Redesigning a minibinder against a bacterial Rhs family protein

The target is a putative Rhs family protein from bacteria, possibly a single domain of it. Its binding site is a helical surface flanked by loops, where arginines and lysines lie among hydrophobic side chains.

Target sequence: MGGKNPYAYVSNPTGWIDPLGLTPCSDSGIKDWAVDEYGTLRGLVKGKNLGLDAHHAGQKAIMKNLVKNYDPNTGPAILVPKSGHTISRGDLGVVSRSTKNPRTGEKFTSARDLIARDIRELRRVYPEIPNKILKDLINMNKKMYPEIRFKCVDKVIK

The binder has 84 residues and meets this site with its first two helices.

Starting sequence: NDEEEKENIQFLKILFEFAKDAFRDYKESGSKNKLFSARDWQAIFVKFLKEEIKKSPDSELLIKILSKVKENEELFEPFKDEIQ

Every structure and outcome here is a computational prediction, and none has been checked by experiment. Each candidate carries one mutation and is compared with the parent, the best design so far.

1. Binder Phe36, in helix 2, rests against target Thr104. What does Phe36Glu do?

Result: The ranking is essentially unchanged, and the parent stays. Glu36 lies against target Arg103, while binder Glu52 gains a hydrogen bond to target Asn131. The aromatic ring appears dispensable, perhaps because one loop contact replaces another.

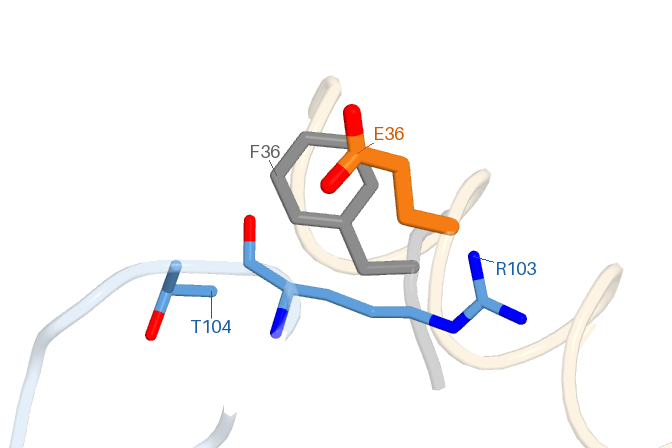
Phe36Glu, with the old side chain gray, the new one orange, and target Arg103 and Thr104 blue. Here and below, any dashes link polar atoms that lie close in one sampled model; some don't hold up in repeat predictions, and the text doesn't count them.

2. Binder Asp25, in helix 1, forms a salt bridge with target Arg112. Does lengthening it through Asp25Glu matter?

Result: The candidate ranks higher and becomes the parent. Glu25 keeps the same salt bridge, and its extra methylene may let the charges meet with less strain.

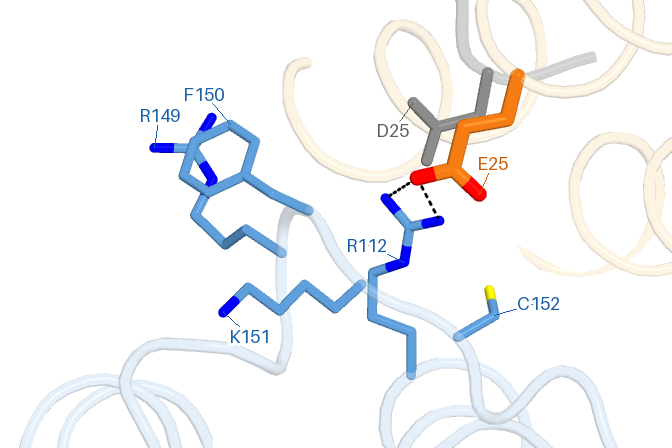
Asp25Glu beside target Arg112 and Phe150.

3. Binder Ser37, in helix 2, hydrogen-bonds to target Asp113. How does Ser37His fare?

Result: It brings a large predicted loss, and the binder can no longer be placed reliably. Histidine can form hydrogen bonds too, but its ring probably needs more room than serine occupies.

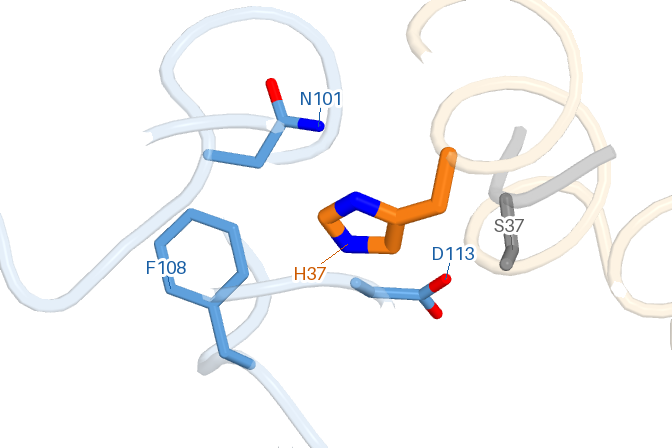
Ser37His near target Asn101, Phe108 and Asp113.

4. Binder Asp40, in helix 2, makes salt bridges with target Arg103 and Arg120. What follows from reversing its charge with Asp40Lys?

Result: The candidate ranks far lower. Its binding geometry is uncertain, but a positive side chain between two arginines would likely be repelled.

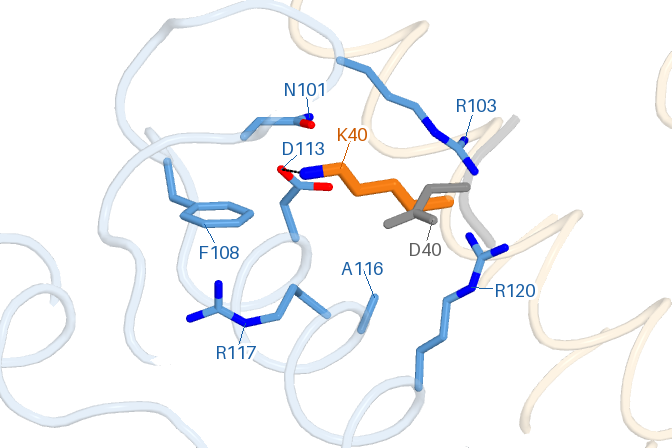
Asp40Lys among target Arg103, Asp113, Arg117 and Arg120.

5. Binder Asn33, in helix 2, touches target Thr104. What is the effect of Asn33Asp, which adds charge at similar size?

Result: The two designs rank about level, so the parent is kept. Asp33 has no persistent target partner, suggesting that the original contact contributes little.

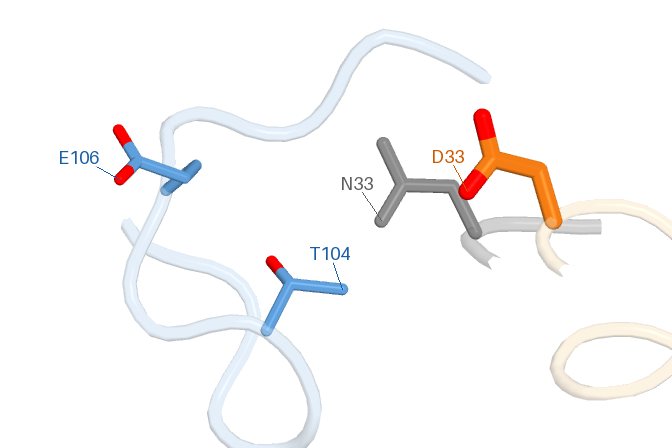
Asn33Asp with target Thr104 and Glu106.

6. Binder Glu7, in helix 1, lies against target Lys132 and forms a salt bridge with target Lys135. What happens with Glu7Trp?

Result: It underperforms badly in silico and yields no trustworthy arrangement of the complex. A bulky neutral ring presumably suits these lysines less well than a carboxylate does.

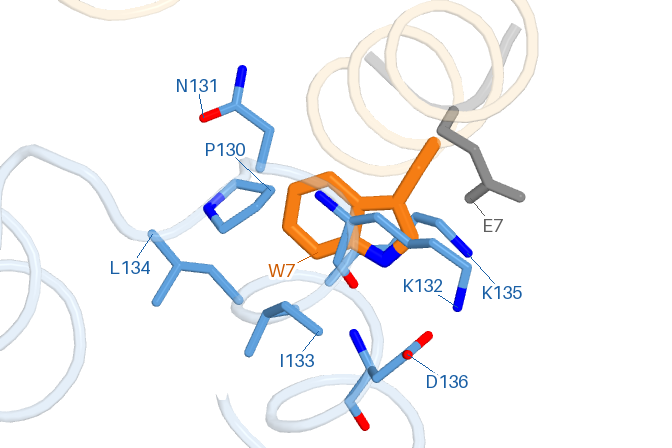
Glu7Trp overlaid on the parent's pose, near target Lys132 and Lys135.

7. Binder Phe18, in helix 1, makes hydrophobic contact with target Ile138. How does the larger ring of Phe18Trp compare?

Result: The predicted loss is large, and the binder's position becomes unclear. Both residues are aromatic, so the likely difficulty is tryptophan's size or shape.

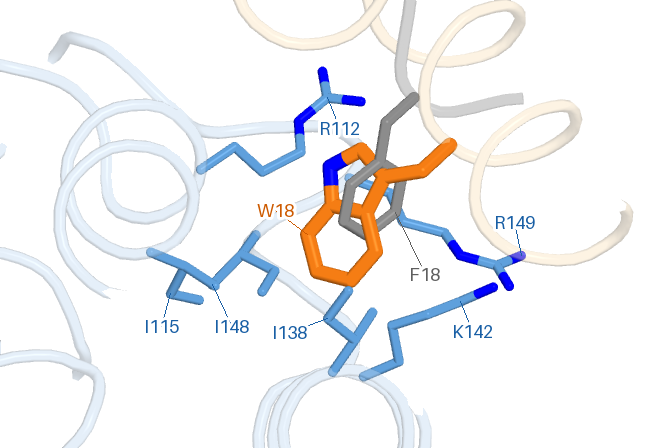
Phe18Trp among target Ile115, Ile138, Lys142 and Ile148.

8. The parent's Ser37 still hydrogen-bonds to target Asp113. What if Ser37Tyr puts the hydroxyl on a ring?

Result: This candidate ranks far below the parent, with no dependable placement. Together with the histidine result, this suggests that position 37 has room only for a small side chain.

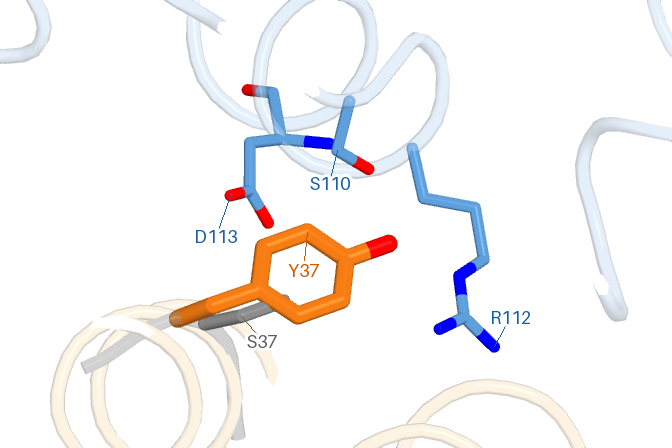
Ser37Tyr overlaid on the parent's pose, near target Ser110, Arg112 and Asp113.

9. Binder Glu25 pairs with target Arg112. Where does the shorter, neutral side chain of Glu25Asn leave the design?

Result: It ranks much lower, and its contacts cannot be assigned with confidence. Aspartate is about as long as asparagine and supports the salt bridge, so the missing charge is the likelier cause.

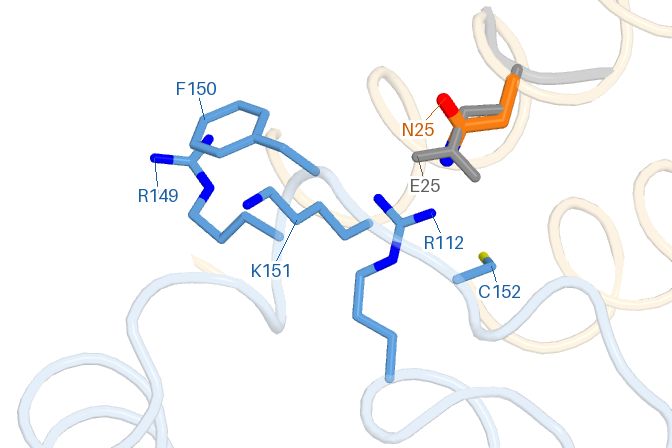
Glu25Asn overlaid on the parent's pose, beside target Arg112 and Phe150.

10. Binder Ile44, in helix 2, sits against target Ala116. What does Ile44Phe change?

Result: A large predicted loss follows. Phe44 meets target Ile119 and Arg120 instead, and binder Asp21 gains a salt bridge to target Arg112. However, binder Asn8 and Gln10 lose their packing against target Asn131 and Lys135, and binder Trp41 loses its hydrogen bond to the target Arg112 backbone. The ring may disturb how both helices are seated.

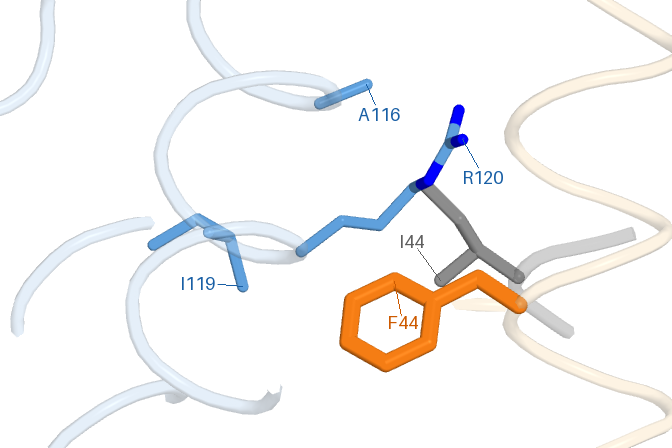
Ile44Phe with target Ala116, Ile119 and Arg120.

11. Binder Gln10, in helix 1, leans on target Lys135. What comes of trimming it with Gln10Ala?

Result: The predicted gain is large, and this candidate becomes the parent. Ala10 still touches target Lys135. Further along, binder Phe18 reaches target Ile148, and binder Asp21 and Ala22 meet target Phe150, although binder Trp41 gives up its hydrogen bond to the target backbone. The smaller, helix-favoring residue may let helix 1 settle more closely.

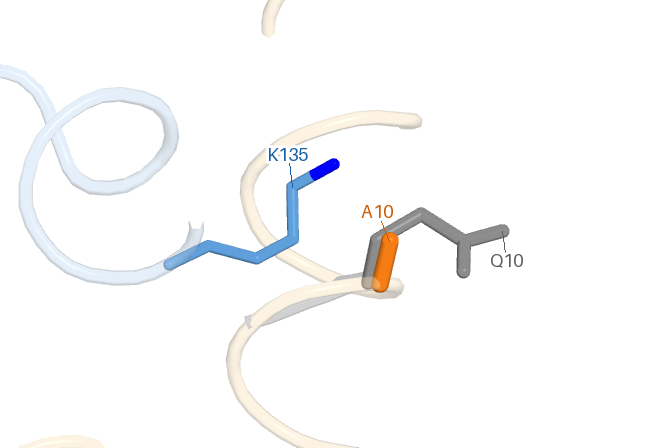
Gln10Ala beside target Lys135, with the old binder overlaid on the new pose.

12. Binder Glu51, in helix 2, forms a salt bridge with target Arg123. How does the hydrophobic replacement Glu51Ile perform?

Result: The candidate underperforms by a wide margin in silico. Ile51 finds no lasting partner, and helix 1 loses its recently acquired contacts with target Ile148 and Phe150. The salt bridge may help orient the whole binder.

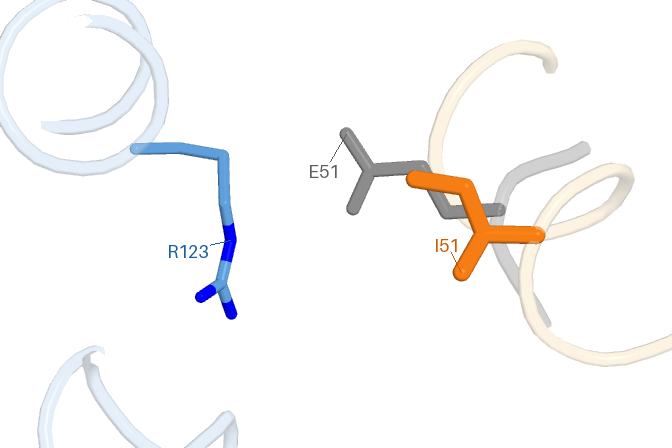
Glu51Ile with target Arg123.

13. Binder Ala22, in helix 1, touches target Phe150. What does the longer side chain of Ala22Met do?

Result: It ranks far lower. Met22 lies against target Arg112, and binder Glu25 parts from target Phe150. Binder Phe16 and Ile65 pick up target Val156 and Ile157, and binder Trp41 regains its hydrogen bond, so added contacts alone do not ensure a gain. Methionine may be too long for a close fit beside target Phe150.

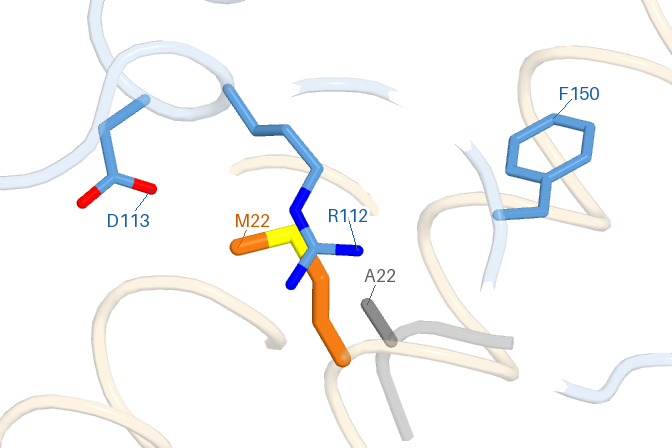
Ala22Met near target Arg112, Asp113 and Phe150.

14. Neighboring binder Asp21 also contacts target Phe150. Does making it hydrophobic through Asp21Ile alter the ranking?

Result: There is no appreciable change, and the parent stays. Ile21 touches target Phe150 and Val153, while binder Ala22 and Glu25 lose contact with that phenylalanine. These changes plausibly cancel.

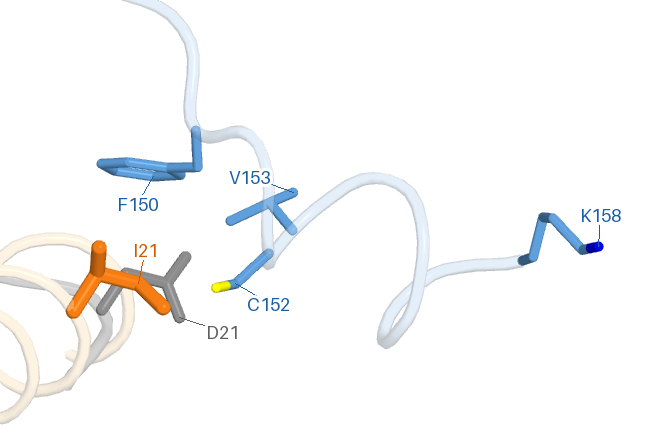
Asp21Ile with target Phe150 and Val153.

15. Binder Glu4, early in helix 1, has no consistent contact with the target. What is the effect of Glu4His?

Result: The mutation causes a large predicted loss. His4 has no regular partner either, yet the binder shifts, separating its Phe18 from target Lys142 and its Ala22 and Glu25 from target Phe150. Contacts at position 4 do not explain this.

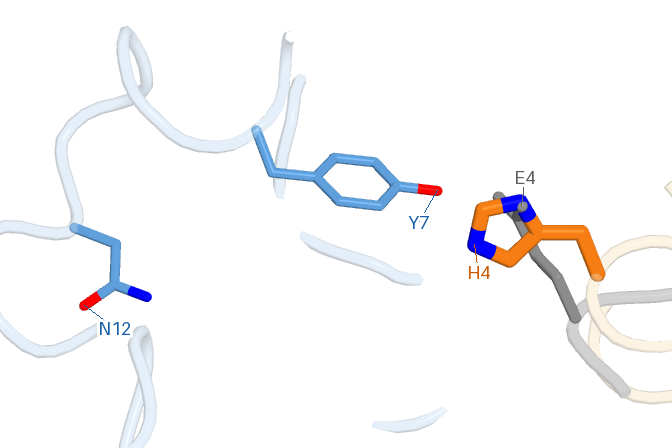
Glu4His with target Tyr7 and Asn12.

16. Binder Asp40 pairs with target Arg103 and Arg120 and has a backbone hydrogen bond with the latter, while lying near negatively charged target Asp113. How does Asp40Met compare?

Result: It outperforms the parent in silico and is kept. Met40 fits against target Asn101, Arg103, Asp113, Ala116 and Arg117. Broader packing and relief from like-charge repulsion probably outweigh the lost salt bridges. Unlike lysine, methionine brings no positive charge toward the arginines.

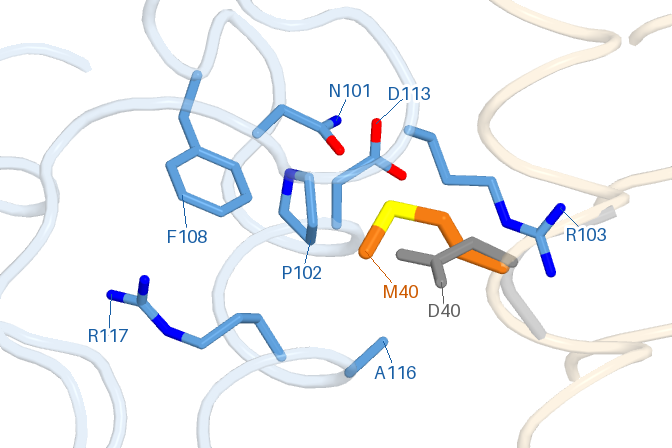
Asp40Met among target Asn101, Arg103, Asp113, Ala116 and Arg117.

The best design combines Gln10Ala, Asp25Glu and Asp40Met. It ranks far higher than the starting binder, and its interface is predicted with confidence.

Final sequence: NDEEEKENIAFLKILFEFAKDAFREYKESGSKNKLFSARMWQAIFVKFLKEEIKKSPDSELLIKILSKVKENEELFEPFKDEIQ

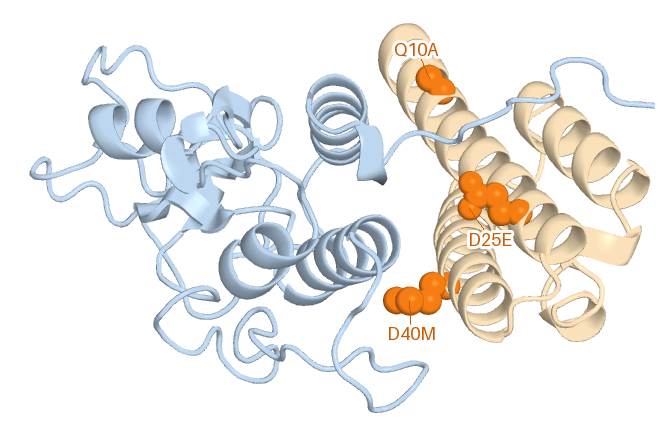
The final complex, with the target pale blue, the binder pale orange, and the side chains changed by Gln10Ala, Asp25Glu and Asp40Met as orange spheres.

The predictions favor a hydrophobic center bordered by acidic side chains. Binder Phe11, Phe18, Trp41, Ile44 and Phe48 cover target Ile115, Ala116, Ile119, Leu134 and Ile138, though only positions 18 and 44 of that group are tested. Around them, binder Glu7, Glu25 and Glu51 pair with target Lys135, Arg112 and Arg123, respectively. Small residues are preferred at binder positions 10, 22 and 37, and flexible, neutral methionine at 40. Positions 21, 33 and 36 each tolerate the one replacement tried.

The predictions disfavor removing those three glutamate charges, enlarging binder positions 18, 22, 37 or 44, and placing a positive charge at 40. They also favor keeping binder Glu4 over histidine, even though it has no steady partner on the target.